# Reading a two-helix binder against a thiol:disulfide interchange protein

The target is a bacterial thiol:disulfide interchange protein, from a family that handles disulfide bonds in other proteins. The binder is a 63-residue minibinder made of two helices joined by a loop. Structures and outcomes here are all computed; nothing is measured in a laboratory.

Target sequence: MIKFIFLALLVQVPLFAEQGLSQQDAQFLQMMQQKAEADQRESEFKNPKKPKVSADRAVLGSLSAPIIIVAYSDFQCPYCSRGASTIEEVRKKYGKKVAFVFKHLPLPFHPMAQPAAEYFEAIAIQEPAKAYKFHDEVFKNQQQLGSGGENLLAEIAKKVGADMARLKKDLKSPKVQKRIEEDKAEAKSFDISGTPGFIVAGVSLKGAYPLESFEAIIDRRLKTK

Starting binder sequence: NKQEKLEKRHIKKFKKFNKEFPRKQSKMLEKEGDTKEQYEKFKKKMQKKFVKMVKKMKKEYDQ

In silico complex, binder last:
């Protein structure tokens, strides 16, 4: 249980810091971070963060849902693959009560993260459902993304049924680039500088947290109707 | 009590670090073209600072 809390901190607070600590120092760190995170989450329950969500972006579920989850993600980040799996579990458990919006924070040392984000948004312009199929297929093939490059992205785009002529036209369009730049700026405004980051009904989870962390936020929000 | 006040001060320091770290990381990532080596150096620097902070706070907590 304590391992999962520290694993979730890897993307925002370096887990590598624990490796320089004795067992006693690490236990103290775990206790104090857990208390600091609980205090911060309580503040965010009372003063929720408000990411922009609109119907012109690809949404999984309905924006009328009582719970909206926004992810700031990177297709080349291994923790983001885990985060995507956790979101799938959340959506299975909560059904129509949850809507999900995938947003972009491509890290500069991941050379395929920006191109993959561009593909996602260009496909989303055509059909949001195909963009989320693309999302799932890219993460499924994540280990080959570096070597496969843009050819792999194009292959996956074809597989999900994207119109390839429209896709090539939209990849470098001002609309696609603006969406990605706005997502990066929004993540920064919430002090999200690593991936994955989430805003779960106004409460931030900065890392690949386990399902239980999402449940605690969602269940509490659903009780305060 | 004295232990509760110390814990509150420690929690405040952790919250400050958790807020400042992502801002420093964002600035580092914006500066240069090849960021992998710079990111690894940044991580090492922040690890040393964080370890020093935790050890100091643990010593205070034990007193």
């Amino acid at each position: 249980m304590i391992k999962f809390i520290f694993l979730a901190l890897l993307v925002q607070v370096p887990l590598f810091a624990e490796q320089g600590l004795s067992q006693q120092d690490a236990q103290f760190l775990q206790m104090m971070q857990q208390k600091a995170e609980a205090d911060q989450r309580e503040s965010e329950f009372k003063n929720p963060k408000k990411p922009k969500v609109s119907a012109d972006r690809a949404v999984l579920g309905s924006l009328s849902a009582p719970i909206i989850i926004v992810a700031y993600s990177d297709f080349q980040c291994p923790y983001c693959s885990r985060g995507a799996s956790t979101i799938e579990e959340v959506r299975k458990k909560y059904g129509k009560k949850v809507a999900f919006v995938f947003k972009h924070l491509p890290l500069p040392f991941h050379p395929m993260a920006q191109p993959a984000a561009e593909y996602f948004e260009a496909i989303a312009i055509q059909e949001p459902a195909k963009a989320y199929k693309f999302h799932d297929e890219v993460f499924k093939n994540q280990q080959q993304l570096g070597s496969g490059g843009e050819n792999l992205l194009a292959e996956i785009a074809k597989k999900v049924g994207a119109d390839m002529a429209r896709l090539k036209k939209d990849l470098k369009s001002p609309k696609v680039q603006k969406r990605i730049e706005e997502d990066k700026a929004e993540a920064k405004s919430f002090d999200i500088s690593g991936t994955p980051g989430f805003i779960v009904a106004g409460v931030s989870l900065k890392g690949a947290y386990p399902l239980e962390s999402f449940e605690a936020i969602i269940d509490r929000r659903l009780k305060t109707k | 009590n004295k232990q509760e006040k110390l814990e509150k001060r420690h929690i405040k320091k952790f919250k400050k670090f958790n807020k400042e770290f992502p801002r420093k990381q964002s600035k580092m990532l914006e500066k240069e073209g090849d960021t992998k080596e710079q990111y690894e150096k940044f991580k090492k620097k922040m690890q040393k600072k964080f370890v020093k902070m935790v050890k100091k706070m643990k010593k205070e907590y034990d007193q």

The site on the target is mostly greasy. It combines the chain's early stretch (I5 to L21), a helix carrying F28, L29, M32 and A36, and a loop with P108 and F109. Charged and polar residues rim it: K35 and D39 on one side, K188, D191, S193 and K206 on another. Both binder helices lie against this surface. Each variant below is compared with the best design so far.

## The loop and the two polar edges

Q: What does T35S + K55D do, with one substitution in the loop and one on helix 2?

A: Predicted affinity falls sharply, and neither substitution is kept. In the starting design, K55 packs against the target's L21, while T35 only grazes F109. The variant has no dependable modelled pose, so its contacts cannot explain the result. Aspartate's shorter, negatively charged side chain may be a poor replacement for lysine beside L21, but the two substitutions are not separated.

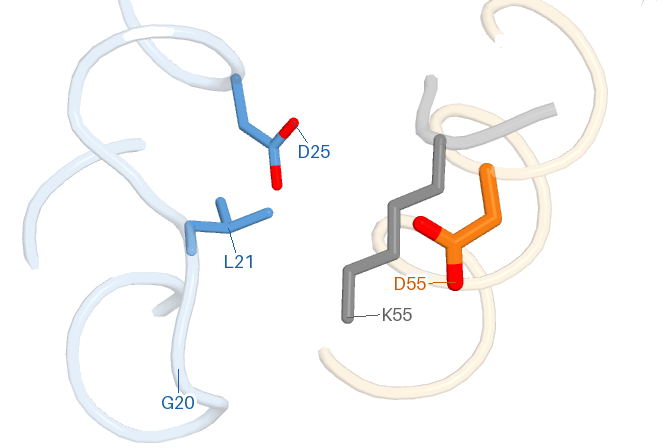
K55D, with the old side chain in gray, the new one in orange and the target's G20, L21 and D25 in blue. These views use one predicted model apiece and draw its polar contacts as dashes; the description keeps to bonds found in a majority of the models.

Q: What does P22D + M57L do, one on each helix?

A: Predicted affinity rises, and both substitutions carry forward. P22 touches the target's D191 and makes a backbone hydrogen bond to S193. D22 packs on both residues, hydrogen-bonds to S193 and adds a salt bridge with K206. That opposite-charge pairing, which proline cannot make, may help. L57 keeps M57's contact with F28, so the variant doesn't show how the credit divides.

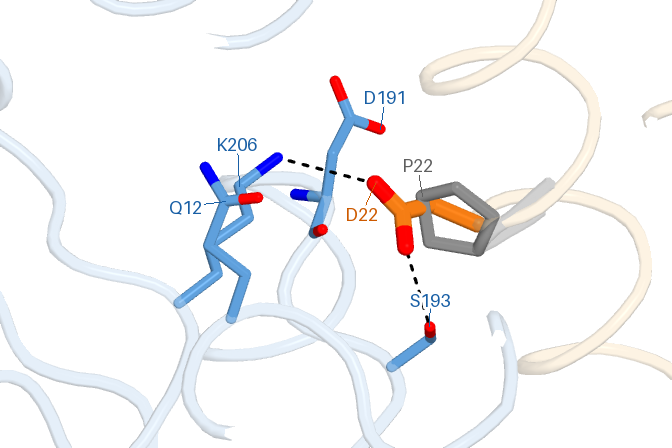
P22D beside the target's Q12, D191, S193 and K206.

## The aromatic face of helix 1

Q: What does F14M + N18H + S26D + V51L do, three on helix 1 and one on helix 2?

A: Predicted affinity falls, and the best design so far stands. M14 keeps F14's contacts with the target's L29, M32 and Q33 but loses F28. H18 gains V13 and F16, and L51 adds G20 to L21, yet D26 only grazes K188, where S26 packs. The unchanged K15 also loses its salt bridge with D39. Losing the aromatic ring at 14 may matter, though four substitutions share the blame.

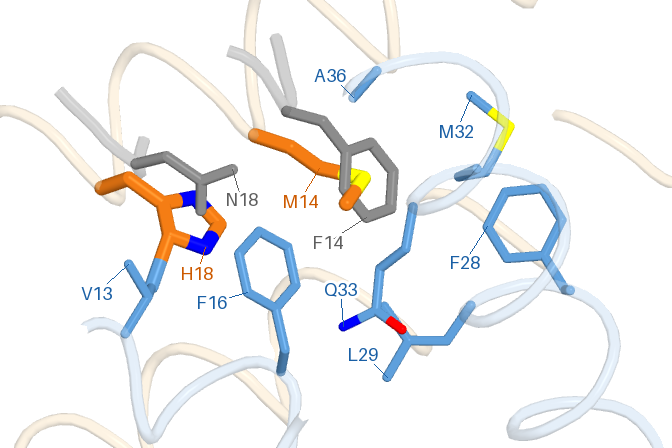
F14M and N18H near the target's V13, F16, F28, L29, M32, Q33 and A36.

Q: What does H10L + F21Y + K43L do, two on helix 1 and one on helix 2?

A: The variant is worse: predicted affinity falls, and nothing is kept. F21 packs on the target's F16, whereas Y21 has no steady contact. L10 packs on F28, which H10 only brushes, and position 43 touches nothing steadily before or after. The lost greasy contact at 21 is a plausible cost, but this variant alone cannot prove it.

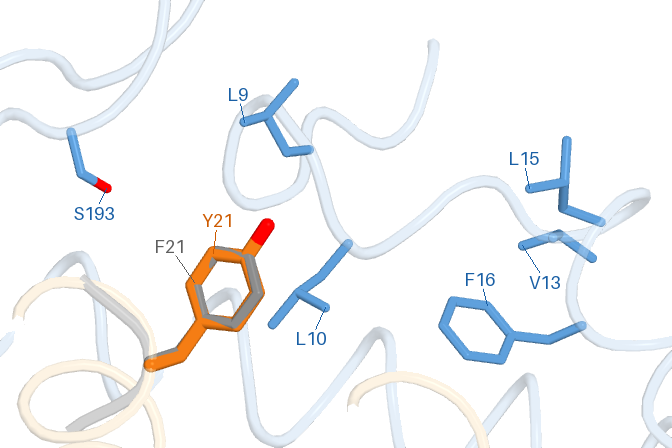
F21Y near the target's L9, L10, V13, L15, F16 and S193.

Q: What does F14Y + D34V + Y39F + K44E do, spanning helix 1, the loop and helix 2?

A: Predicted affinity rises, and all four substitutions carry forward. Y14 gives up F14's contact with the target's F28 but keeps L29, M32 and Q33 and gains A36. V34 grazes P108 and F109, where D34 has no steady contact; F39 keeps Y39's packing on F109; and position 44 stays clear of the target. Tyrosine may suit this mixed patch by pairing a ring with a polar group, but the gain belongs to the set.

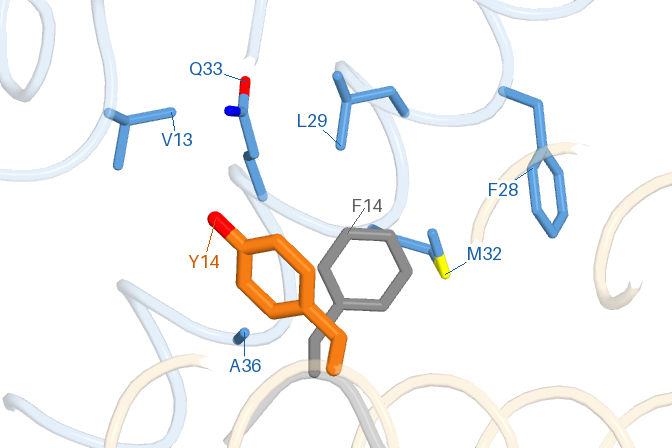
F14Y near the target's V13, F28, L29, M32, Q33 and A36.

## The rim around D39 and the middle of helix 2

Q: What does H10L + K31E + K43L do, on helix 1, in the loop and on helix 2?

A: Predicted affinity barely moves, so the best design so far stays. L10 holds H10's contact with the target's F28 and adds M32, but L43 loses K43's faint touch on F16, and the unchanged L57 loses M32. Position 31 has no steady contact either way. Small gains and losses may cancel. H10L and K43L also appear in the falling variant with F21Y, which makes F21Y the likelier problem there, although the surrounding design has since changed.

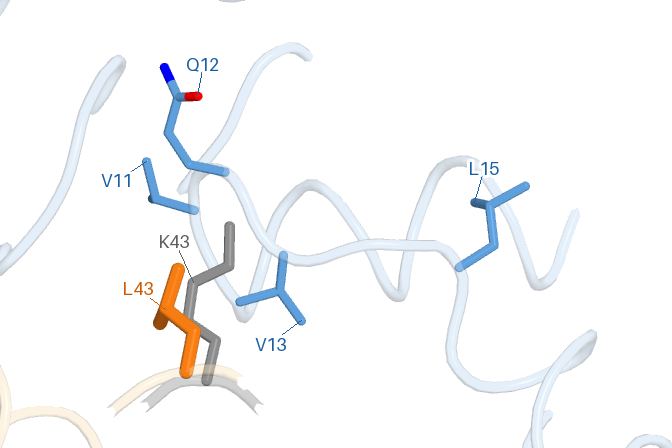
K43L near the target's V11, Q12, V13 and L15.

Q: What does K15Q + S26I + K43L do, two on helix 1 and one on helix 2?

A: There is no clear change in predicted affinity, and nothing is carried forward. K15 packs on the target's A36 and forms a salt bridge with D39. Q15 still packs on A36, and its side chain hydrogen-bonds to D39 and to A36's backbone. I26 keeps K188 and adds S193, while L43 still only grazes F16. At 15, the new hydrogen bonds may offset the lost charge pairing.

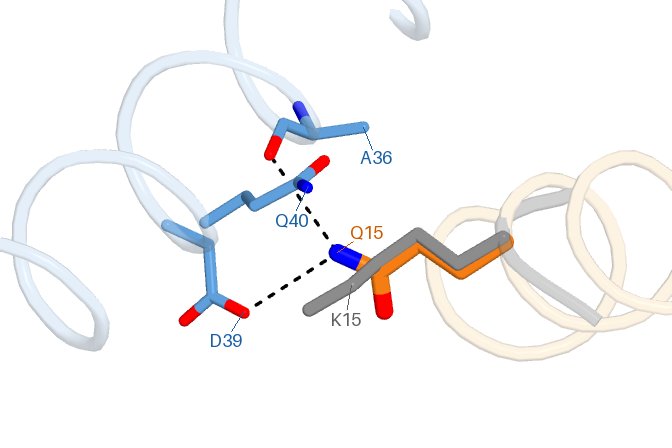
K15Q near the target's A36, D39 and Q40.

Q: What does K15Q + K36E do, one on each helix?

A: Again predicted affinity stays about level, and the best design so far is unchanged. Q15 makes the same exchange, a salt bridge for hydrogen bonds. E36 packs on the target's F109 just as K36 does, despite its reversed charge. The preserved contacts fit the flat result.

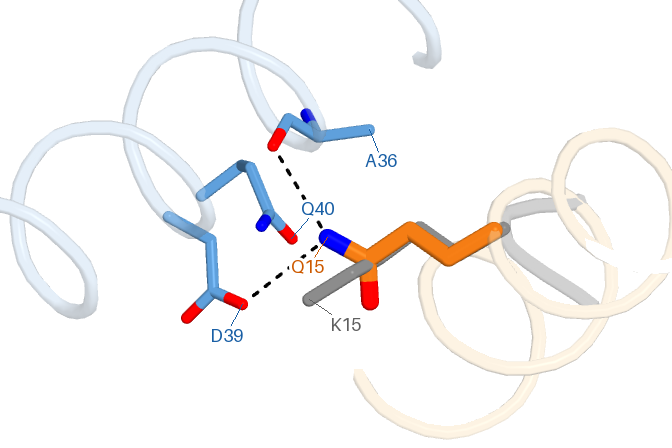
K15Q, here tried alongside K36E, near the target's A36, D39 and Q40.

## The F109 loop and the S193 edge

Q: What does F21T + L29W + Y61H do, two on helix 1 and one on helix 2?

A: Predicted affinity is essentially unchanged, and none of the three is kept. W29 retains L29's packing on the target's P108 and F109, adds L107 and hydrogen-bonds to S193's backbone. T21 still touches F16, but H61 keeps only F28 and loses M31. Tryptophan's larger surface may be offset by losses elsewhere.

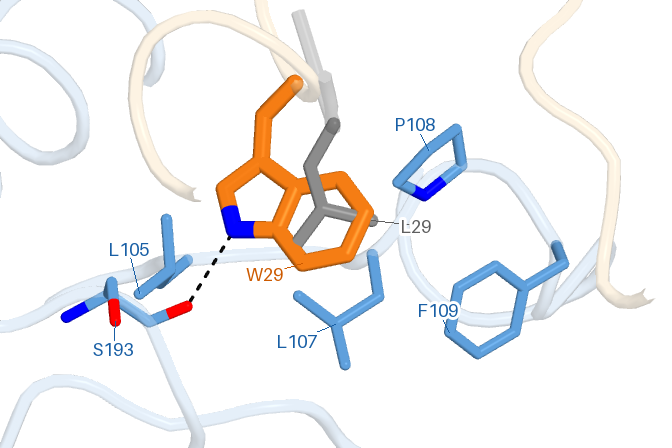
L29W near the target's L105, L107, P108, F109 and S193.

Q: What does E7I + K19F + D22G + S26T do, all on helix 1?

A: Predicted affinity holds about steady, and the best design so far remains. I7 swaps E7's salt bridge with the target's K35 for packing on K35 and M31. F19 loses K19's salt bridge with D191, and G22 drops nearly all of D22's contacts, including the salt bridge with K206. T26 still packs on K188. The contacts alone don't explain why so many losses cost so little.

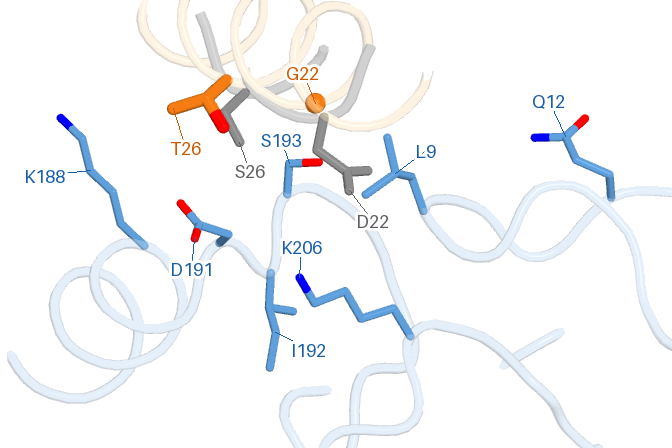
D22G and S26T near the target's L9, Q12, K188, D191, I192, S193 and K206.

## The greasy core between the helices

Q: What does Y14Q + K19N + F50W do, two on helix 1 and one on helix 2?

A: Predicted affinity falls sharply, and all three are dropped. Q14 keeps only the target's A36, losing L29, M32 and Q33. W50 holds L29 and gains Q33 but leaves F16. N19 loses the salt bridge with D191, as F19 does in a variant that holds level, so positions 14 and 50 look more suspect. Glutamine has no ring to cover the greasy patch, a likely but unisolated cost.

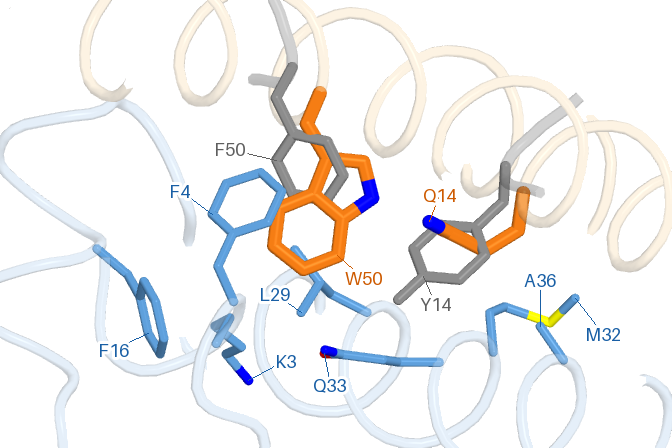
Y14Q and F50W near the target's K3, F4, F16, L29, M32, Q33 and A36.

Q: What does I11V + K43L + F50L do, one on helix 1 and two on helix 2?

A: Predicted affinity rises, and all three carry forward. V11 keeps I11's contacts with the target's K35 and A36 and adds M32. L50 keeps L29 and trades F16 for F6, a greasy match that may help. L43 merely grazes the target's V11. The gain comes even though K19 loses D191 and D22 loses its contact with D191 and its hydrogen bond to S193. Which substitution matters most is unresolved.

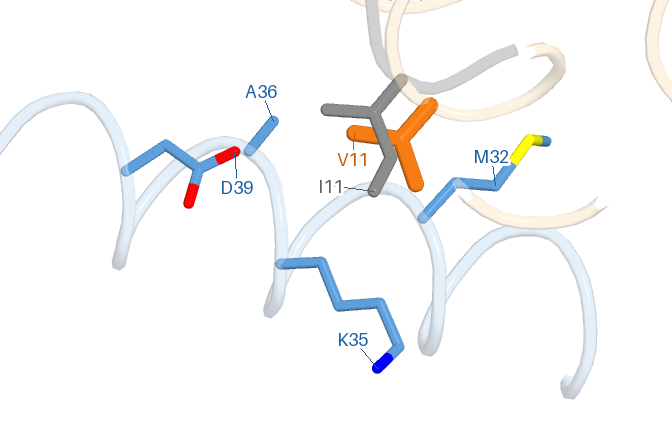
I11V near the target's M32, K35, A36 and D39.

Q: What does Q25R + V51I do, one on each helix?

A: The two designs are nearly tied in predicted affinity, so neither substitution is adopted. R25 keeps Q25's hydrogen bond to the target's S193 and adds packing on S193 and L7. I51 stays on L21, as V51 does. The extra reach at 25 brings no clear benefit.

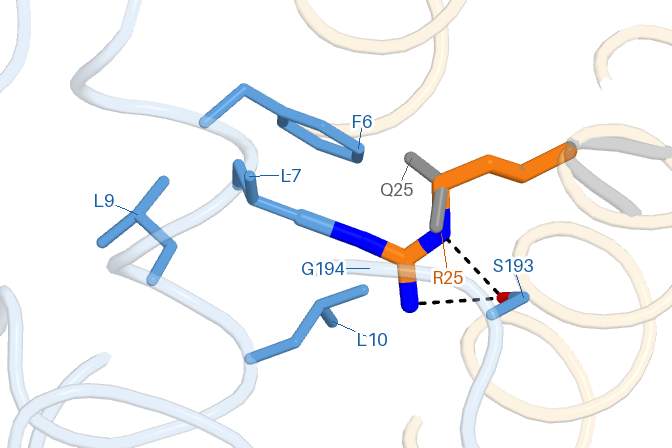
Q25R near the target's F6, L7, L9, L10, S193 and G194.

Q: What does H10L + V11I + Y14A + F17L do, all on helix 1?

A: Predicted affinity falls, and none is kept. Y14 packs on the target's I5, L29, M32, Q33 and A36 and hydrogen-bonds to Q33; A14 only grazes A36. L17 loses F17's contact with F6, I11 trades M32 and A36 for D39, and L10 trades F28 for M32. Alanine is probably too small to fill tyrosine's place, though the other changes may contribute.

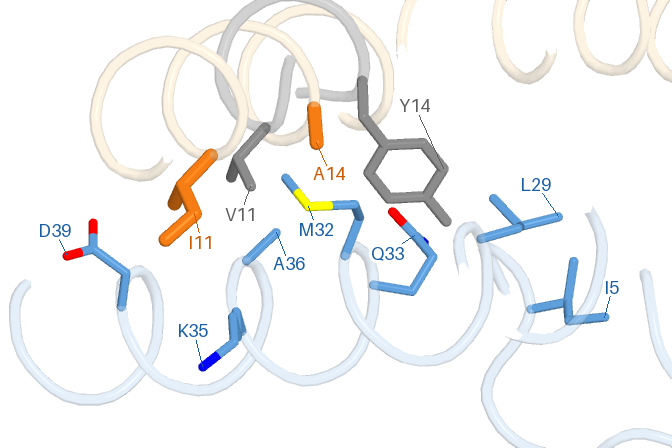
Y14A and V11I near the target's I5, L29, M32, Q33, K35, A36 and D39.

Q: What does E7K + V54L + K55R + K58H do, one on helix 1 and three on helix 2?

A: Predicted affinity falls sharply, and the best design so far stands. K7 loses E7's salt bridge with the target's K35 and packs on M31. R55 keeps the side-chain hydrogen bond to G20's backbone but loses L21. L54 gains F28, and H58 gains D25, so not every contact worsens. Placing lysine near K35 sets like charges together, a plausible but unisolated cause.

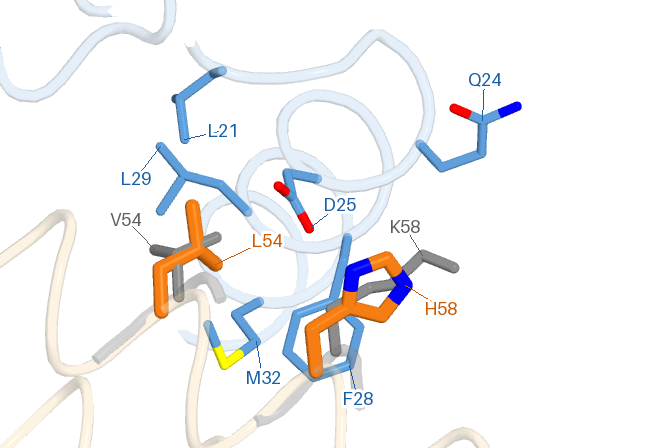
V54L and K58H near the target's L21, Q24, D25, F28, L29 and M32.

## The finished interface

The overall best design carries P22D + M57L + F14Y + D34V + Y39F + K44E + I11V + K43L + F50L. Its predicted affinity is far higher than the starting design's.

Final binder sequence: NKQEKLEKRHVKKYKKFNKEFDRKQSKMLEKEGVTKEQFEKFLEKMQKKLVKMVKKLKKEYDQ

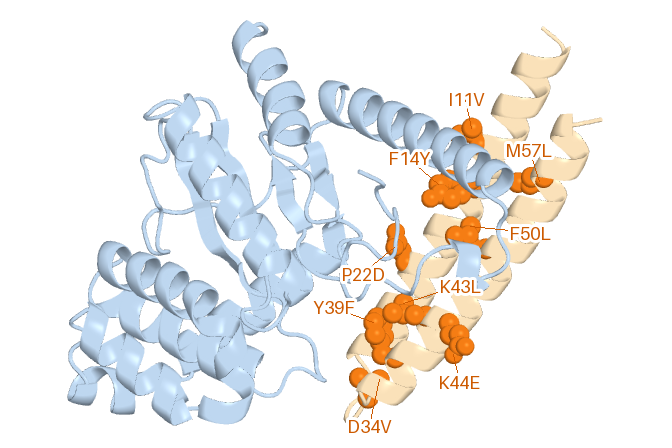
The whole final complex, with the target in pale blue, the binder in pale orange and the side chains that differ from the start as orange spheres.

## What this target wants from a binder

The predictions favor a greasy centre with a few well-placed charges around it. Binder position 14 is the clearest case: an aromatic side chain, tyrosine in the final design, covers the target's L29, M32 and Q33, while methionine, glutamine and alanine each appear in variants that fall. None of those was tested alone. Nonpolar side chains also line positions 11, 50, 54 and 57, facing M32, F6, L29 and F28, and positions 29, 34 and 39 meet the P108–F109 loop.

At the rim, position 15 tolerates lysine or glutamine near D39. Position 7 accepts glutamate or isoleucine by K35, but lysine there is best avoided. Lysine at 55 serves L21 and G20; aspartate and arginine both appear in sharply falling variants, again in company. Aspartate at 22 arrives with a gain, yet glycine there holds level and the final model shows no notable contact for it, so its value remains uncertain.